User: The target is a fibronectin type III domain protein from Archangiaceae.

Target sequence: MDNLGPTVAITSPANGSSVFLSTAIQATAADNNAVTQVVFYDGATVIGTDTSAPYSLNWSTLFVSKGQHTLTARATDSAGNVTTSAPVVVTVH

Starting antibody Fv, numbered sequentially along each chain: VH: QVQLVQSGAEVRKPGASTKVSCKASGYTITDYPMHWVRQAPGQGLEWMGIILRGDGGTTYAQKLQGRVTMTRDTSTSTVYMELSSLRSEDTAVYYCARMDKGDNGQDVYLAYWGQGTLVTVSS VL: QSVLTQPSSVSGTPGQRVTISCSGSSSKMGRLSLNWYQQLPGTAPKLLIYGNNNRASGVPDRFSGSKSGTSASLAISGLQSEDEADYYCAAWDTSANRWVFGGGTKLTVL

In silico complex, binder last:
């Protein structure tokens, strides 16, 4: 039984970048078992879910506090394995 | 309890400016974005712009850029929309509307509207 | 940036069910969170539906919203004479940072 978890990475925005009003958060995810979803996070808060590639979210900051926010993406495969991406830190203005 | 009360109807000549007020009560105006939407007689709704929560940054509809200014006065809980270089096609009812969010923070909507201000531009 | 398209008018008789459509491109519709607004003659718009299918507080359950593919719908069951109004679909387009409104639909109750 192959138990390899999915790979996942946020490809946009870039780590250390600035966001005004909104940004598209884009991720790649891949697995030998089908990736069933990618969930996007700001810190511990779920901000969106995408169940089909290409994985992305138009993230609105209209109600988000100014300052630094840490974004992650969490991929789940069809076997139930879960992987969390490296963090991307952005500054919301 | 949230209420948005707008200034009264105006008649203006072409080339003049108008400044419509929207006095808010029942909440702190720096906590929510405020939008302005206008409606020409017999026509649909047209978004004009937004003044953001917090420091009050603004963005405007592209067709109105350069003619519209949105400001606010937190001491009187009032938001303003000023439109310059008026033309007859600017005749409309002007609405202020507060943007709210749903539980997930990404579903947004306009639950509270002012009563509207008719601005008539006539020669 | 996207255009939301509505029929200019619909009609129905009291007690019946009517639907009002709202369509746009498939890529936009999949990412938009649709609102529906009712505008009675001479009044400000009133929110009916947000997030595609959530009724606003105080809105009767005979109003419902749905979204599928390139289209969204407002359904009004048990049609009443006071439902005669203009109806707008709308969404905040996060990618363009603007509200988009449909052109509006006049509902006539016969």
């Amino acid at each position: 039984m192959d138990n390899l978890g999915p790979t996942v990475a946020i490809t946009s925005p870039a780590n250390g970048s600035s966001v005004f009003l909104s940004t598209a958060i884009q991720a790649t995810a891949a697995d030998n078992n089908a990736v069933t979803q990618v969930v996007f996070y700001d810190g511990a808060t779920v901000i969106g879910t995408d169940t089909s590639a290409p994985y992305s979210l138009n993230w609105s900051t209209l109600f988000v506090s100014k300052g630094q926010h840490t974004l992650t993406a969490r991929a789940t495969d069809s076997a139930g394995n879960v992987t969390t991406s490296a963090p991307v830190v952005v500054t919301v203005h | 309890q949230v209420q948005l009360v707008q200034s009264g109807a105006e008649v203006r000549k072409p080339g003049a400016s108008t400044k419509v007020s929207c006095k808010a009560s029942g909440y702190t105006i720096t906590d929510y974005p405020m939008h302005w939407v206008r409606q020409a007689p017999g026509q649909g709704l047209e978004w004009m712009g937004i003044i953001l929560r917090g420091d009050g940054g603004t963005t405007y509809a592209q067709k109105l850029q350069g003619r519209v200014t949105m400001t606010r006065d937190t001491s009187t809980s009032t938001v303003y929309m000023e439109l310059s270089s008026l033309r007859s096609e600017d005749t409309a009812v002007y609405y202020c509307a507060r943007m709210d969010k749903g539980d997930n923070g990404q579903d947004v909507y306009l639950a509270y509207w002012g009563q509207g201000t008719l601005v008539t531009v006539s020669s | 940036q996207s255009v939301l398209t509505q029929p200019s008018s619909v009609s129905g008789t009291p007690g019946q069910r009517v639907t009002i459509s709202c369509s746009g491109s498939s890529s936009k519709m999949g990412r938009l969170s649709l609102n529906w607004y009712q505008q009675l003659p001479g009044t400000a718009p009133k929110l009916l539906i947000y997030g595609n299918n959530n009724r606003a507080s105080g809105v009767p359950d005979r109003f419902s919203g749905s979204k599928s593919g390139t289209s969204a719908s407002l359904a009004i069951s048990g049609l009443q004479s006071e439902d005669e109004a203009d109806y707008y679909c709308a969404a905040w387009d996060t990618s363009a940072n603007r509200w988009v409104f449909g052109g509006g639909t006049k509902l006539t109750v016969l």

Expert: Every structure and outcome here reflects a computed picture of the interface rather than an experimental measurement.

User: With H: and L: marking the binder's heavy and light chains, and target residues unprefixed, what does H:P33->L in CDR-H1 do?

Expert: It is predicted to impair binding. The proline rests against target F63, and leucine reaches both F63 and L62, but H:Q106 loses its hydrogen bond to the S60 backbone. The compact, rigid proline may simply fit better. The starting design remains the template, the running best on which each round builds.

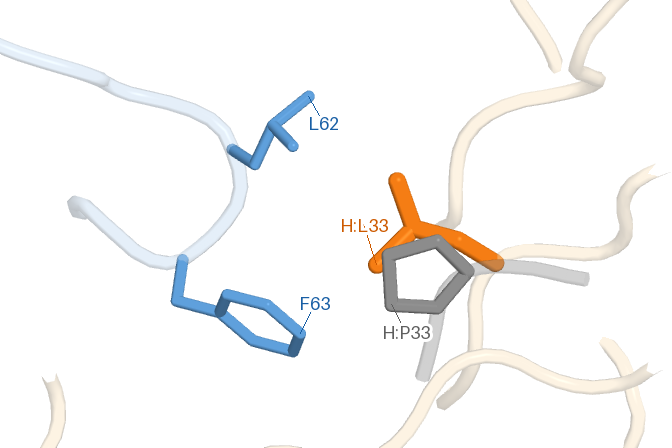
H:P33->L is shown beside L62 and F63, with the old side chain gray, the new one orange and target residues blue. Dashes in these pictures mark polar contacts in a single prediction; the text goes by what most predictions agree on, which may be fewer bonds.

User: What about H:I50->L + H:L52->V in CDR-H2, together with L:N97->R in CDR-L3?

Expert: This set is predicted to impair binding severely. In the template, H:I50 grazes target L62, H:L52 lies against F20 and L21, and L:N97 touches L21 and hydrogen-bonds to S22. The variant cannot be placed reliably, so its contacts offer no explanation.

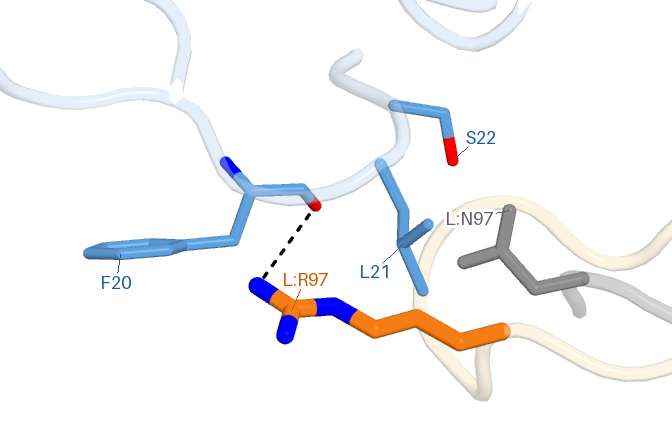
L:N97->R is shown with target F20, L21 and S22.

User: How does L:R31->S in CDR-L1 fare?

Expert: Predicted binding is about the same. Arginine forms a salt bridge with target D50 and hydrogen-bonds to the backbone and side chain of S56, while the short serine makes no stable contact. Those polar links seem to add little, perhaps because water competes for them. The template keeps its arginine.

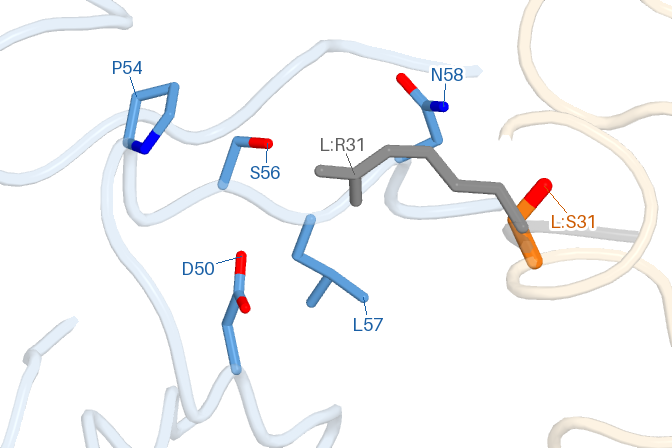
L:R31->S is shown near target D50, S56 and N58.

User: And H:D55->Q + H:D100->S + H:K101->E, across CDR-H2 and CDR-H3?

Expert: Together they leave predicted binding essentially unchanged and are not kept. H:Q55 gives up the salt bridge to target K66. Position H:100 still skims F63, H:101 still leans on it, and H:Y32 joins in. Since the H:101 contact survives a charge reversal, it probably does not depend on charge.

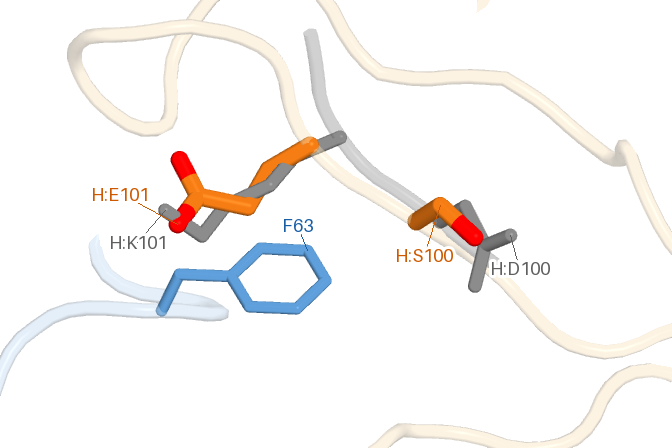
H:K101->E + H:D100->S are shown beside target F63.

User: What happens with H:L52->F + L:S95->N + L:N97->E?

Expert: They are predicted to impair binding greatly. H:F52 trades target F20 for L62 while retaining L21, and L:N95 in CDR-L3 turns a faint touch on N58 into a hydrogen bond. However, L:E97 and L:T94 both lack the earlier hydrogen bonds to S22, and the K66 salt bridge disappears. Contacts are both gained and lost, and no single edit can be blamed.

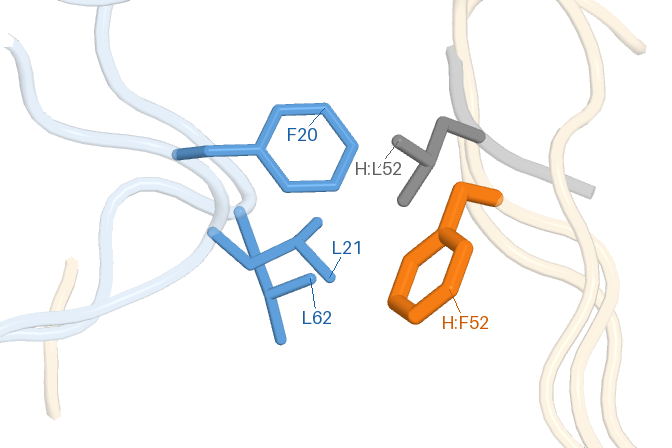
H:L52->F is shown with target F20, L21 and L62.

User: What does H:D55->E do alone?

Expert: It makes little predicted difference, so the template stands. Glutamate keeps the negative charge but is one carbon longer, and the salt bridge to target K66 fades to a glancing contact. That bridge looks dispensable.

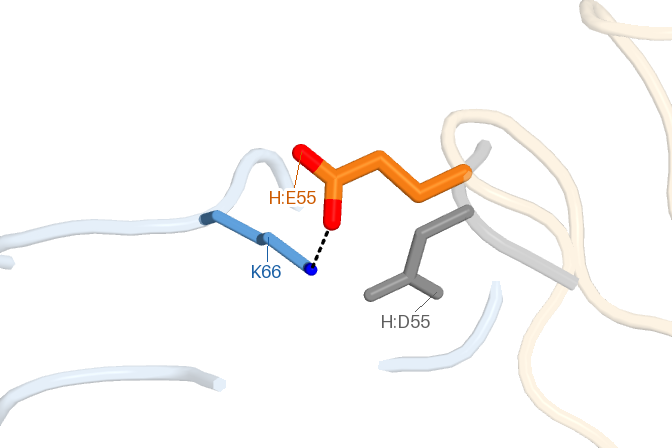
H:D55->E is shown next to target K66.

User: How about H:I50->V + H:L52->T + H:R53->Y, all in CDR-H2?

Expert: This round is predicted to impair binding sharply. The binder shifts, putting both H:V50 and H:T52 against target F20 and L21. Where H:R53 meets F63, the tyrosine instead meets L21, L62 and K66 and hydrogen-bonds to the T61 backbone. H:M99 loses F63 and H:Q106 loses its S60 bond, suggesting that the new contacts come at the expense of the CDR-H3 fit.

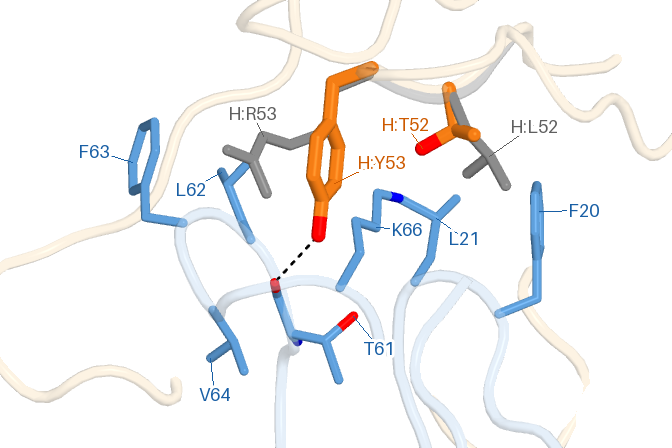
H:R53->Y + H:L52->T are overlaid on the variant's pose near target L21, T61, L62, F63 and K66.

User: What does L:R31->Q give?

Expert: Binding is predicted to hold steady, and the edit is set aside. Neutral glutamine loses the links to target D50 and S56 and only brushes N58, echoing the serine result.

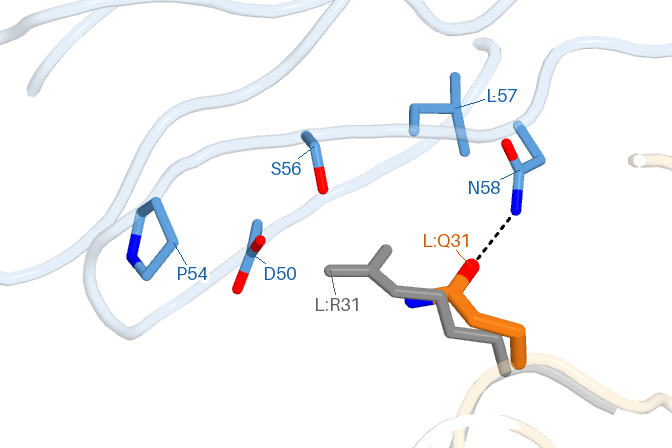
L:R31->Q is shown near target D50, S56 and N58.

User: And H:R53->D + H:D55->L + L:S95->R?

Expert: The combination is predicted to impair binding heavily. It changes the charge at three positions, which in the template touch target F63, pair with K66 and graze N58, respectively. No dependable binding arrangement emerges, so the cause stays unresolved.

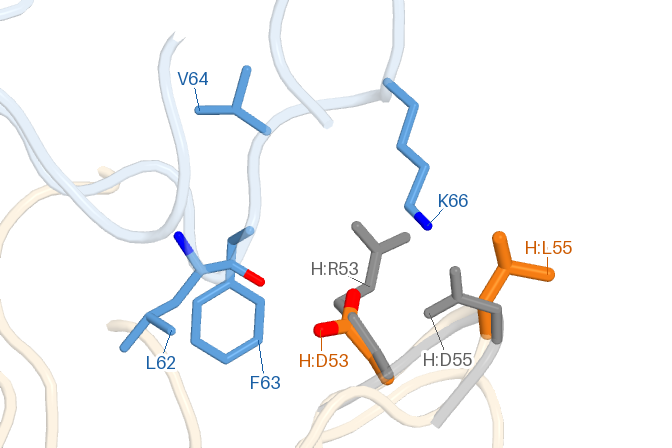
H:R53->D + H:D55->L are overlaid on the template's pose beside target L62, F63, V64 and K66.

User: What about an aromatic ring, with L:R31->Y?

Expert: No real change in binding is predicted. Like glutamine, tyrosine drops the contacts with target D50 and S56 and just reaches N58. Three quite different replacements are tolerated here, though none displaces the template.

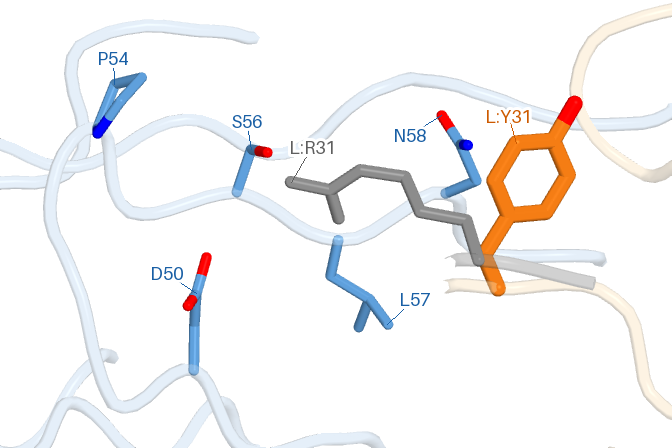
L:R31->Y is shown near target D50, S56 and N58.

User: How does H:L52->M compare?

Expert: It comes out about level in predicted binding and is not carried forward. Flexible, nonpolar methionine keeps target F20 and L21 and adds L62. Elsewhere, H:R53 gains a hydrogen bond to the V64 backbone while H:Q106 loses its bond to S60, so the changes may offset each other.

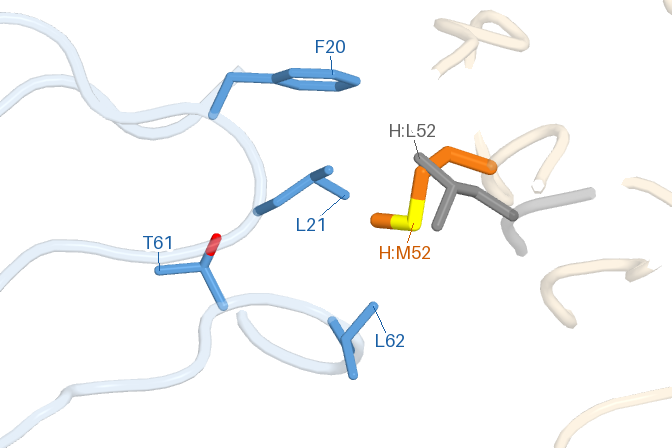
H:L52->M is shown with target F20, L21, T61 and L62.

User: What follows from H:L52->F + H:R53->K + L:T94->Q?

Expert: These edits are predicted to impair binding by a wide margin. Besides altering two CDR-H2 contacts, they replace L:T94 in CDR-L3, which sits against target N58 and S60 and bonds to S22 through its own backbone. The variant's placement is too uncertain to tell which change matters.

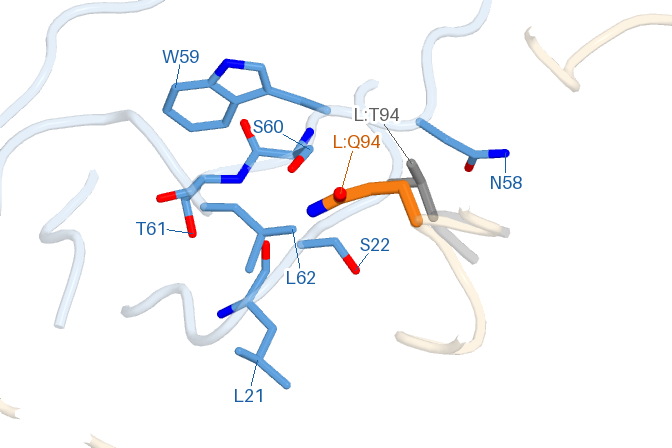
L:T94->Q is overlaid on the template's pose near target S22, N58 and S60.

User: And H:P33->D + H:R53->S + H:M99->T, one in each heavy-chain CDR?

Expert: The trio is predicted to impair binding strongly. All three original residues contact target F63, and H:M99 also covers L62. The binder now docks differently, with H:D33 hydrogen-bonding to S22, H:S53 to S22 and N58, and H:T99 hardly reaching L21. Small polar side chains probably make a poor home for L62 and F63.

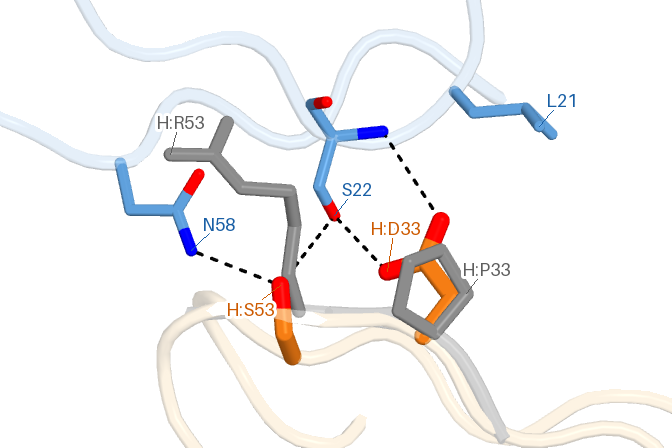
H:R53->S + H:P33->D are overlaid on the variant's pose beside target L21, S22 and N58.

User: What about H:I50->Y + H:L52->T + L:R31->K?

Expert: This set is predicted to improve binding, and it becomes the template. H:Y50 presses against target L62, which isoleucine only grazes. H:T52 leaves F20 and L21 and lightly touches L62, while L:K31 preserves the D50 and S56 links. Elsewhere, H:Y32 gains F63, H:R53 bonds to the V64 backbone and H:Q106 settles against S60, although L:N97 lets go of L21 and S22.

A large ring beside a smaller neighbor may seat the target's L62 loop better, but the three edits share the credit. H:L52->T also appears in an earlier, much poorer set, so its companions seem to matter.

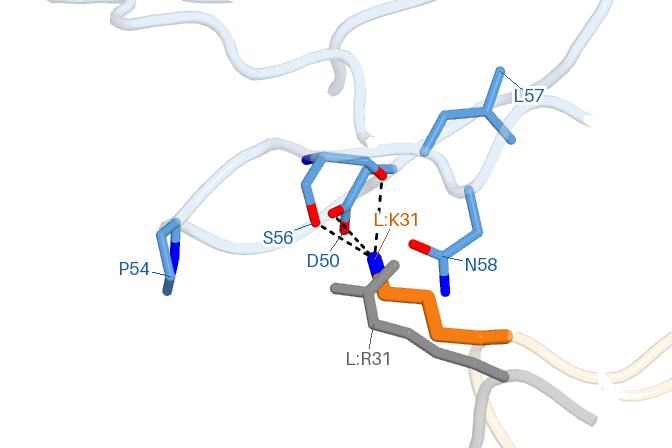
L:R31->K is shown near target D50, S56 and N58.

User: On this template, what does H:R53->Y do?

Expert: Even alone, it is predicted to impair binding drastically. Here the arginine lies along target L62 and F63 and hydrogen-bonds to the backbones of L62 and V64. The tyrosine variant has no trustworthy pose, plausibly because a rigid ring with one hydroxyl cannot replace arginine's several hydrogen-bond donors.

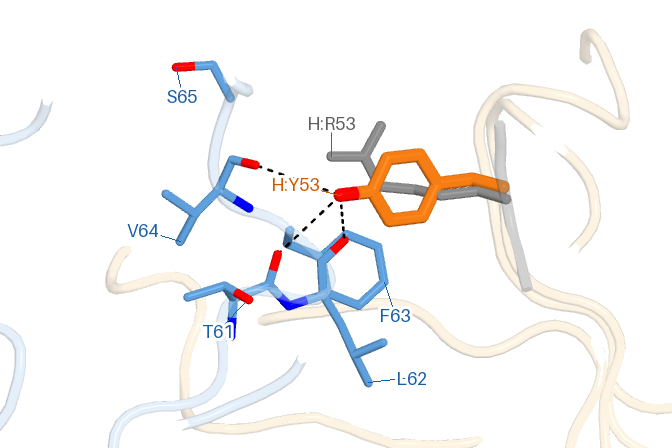
H:R53->Y is shown with target L62, F63 and V64.

User: How does H:Q106->T in CDR-H3 turn out?

Expert: It is predicted to impair binding greatly. Glutamine rests on target I47 and S60 and bonds to the S60 backbone, whereas threonine scarcely reaches I47. H:Y32 also loses F63. Threonine is probably too short to span the gap to these strands. The hydrogen bond alone may not explain it, since the H:L52->M round loses that bond at no net cost.

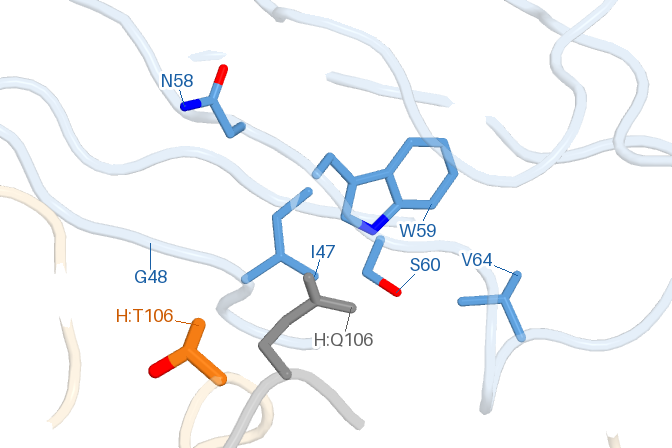
H:Q106->T is shown near target I47, W59 and S60.

User: And H:K101->S, in the same loop?

Expert: Serine is predicted to improve binding and joins the template. It keeps lysine's contact with target F63, while H:N104 gains a hydrogen bond to the V46 backbone and H:R53 comes off F63. Removing a long side chain may let CDR-H3 settle more favorably. Loss of positive charge is a less certain explanation, as the earlier set containing H:K101->E shows no gain.

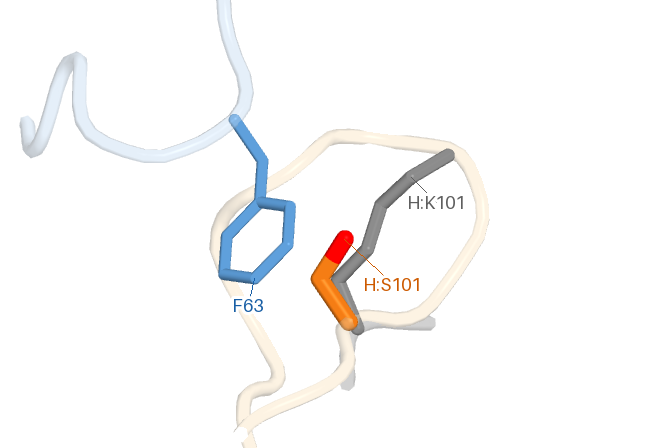
H:K101->S is shown beside target F63.

User: What does H:R53->V do?

Expert: This edit is predicted to impair binding severely, so arginine stays. In the template it touches target L62 and bonds to the L62 and V64 backbones. Valine's short, nonpolar side chain cannot make such bonds, a likely reason, though the variant gives no reliable structure to inspect.

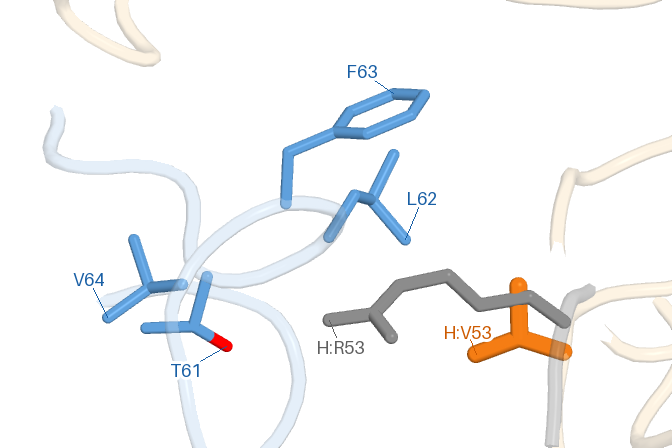
H:R53->V is overlaid on the template's pose near target T61, L62, F63 and V64.

User: Which design is best overall?

Expert: The one carrying H:I50->Y + H:L52->T + H:K101->S + L:R31->K. Together these edits are predicted to improve binding greatly over the start, and the interface is modelled with confidence.

Its sequence is: VH: QVQLVQSGAEVRKPGASTKVSCKASGYTITDYPMHWVRQAPGQGLEWMGYITRGDGGTTYAQKLQGRVTMTRDTSTSTVYMELSSLRSEDTAVYYCARMDSGDNGQDVYLAYWGQGTLVTVSS VL: QSVLTQPSSVSGTPGQRVTISCSGSSSKMGKLSLNWYQQLPGTAPKLLIYGNNNRASGVPDRFSGSKSGTSASLAISGLQSEDEADYYCAAWDTSANRWVFGGGTKLTVL

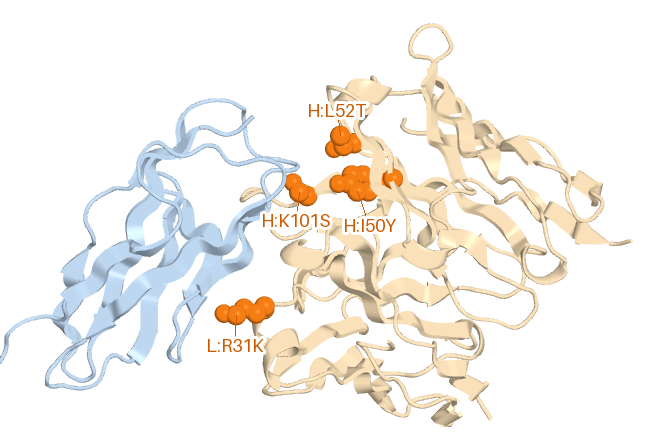
The whole final complex is shown with the target pale blue, the binder pale orange and side chains that differ from the start as orange spheres.

User: What does this target want from a binder?

Expert: The predictions favor a largely nonpolar, aromatic cradle for target loop residues L62 and F63. H:Y50, H:M99 and L:W92 surround L62, while H:Y32, H:P33, H:M99, H:S101 and H:V108 meet F63. They also favor two long polar side chains: arginine at H:53 for the L62 and V64 backbones, and glutamine at H:106 for I47, W59 and S60. Small serine is preferred at H:101, and threonine suits H:52 in the set with H:Y50 and L:K31.

The salt bridges to target D50 and K66 appear optional, at least on the starting design. The predictions argue against replacing H:R53, shortening H:Q106, putting leucine at H:33 or swapping several cradle residues for small polar ones at once. Extra contacts are a poor guide when they come with a shift away from this grip on L62 and F63.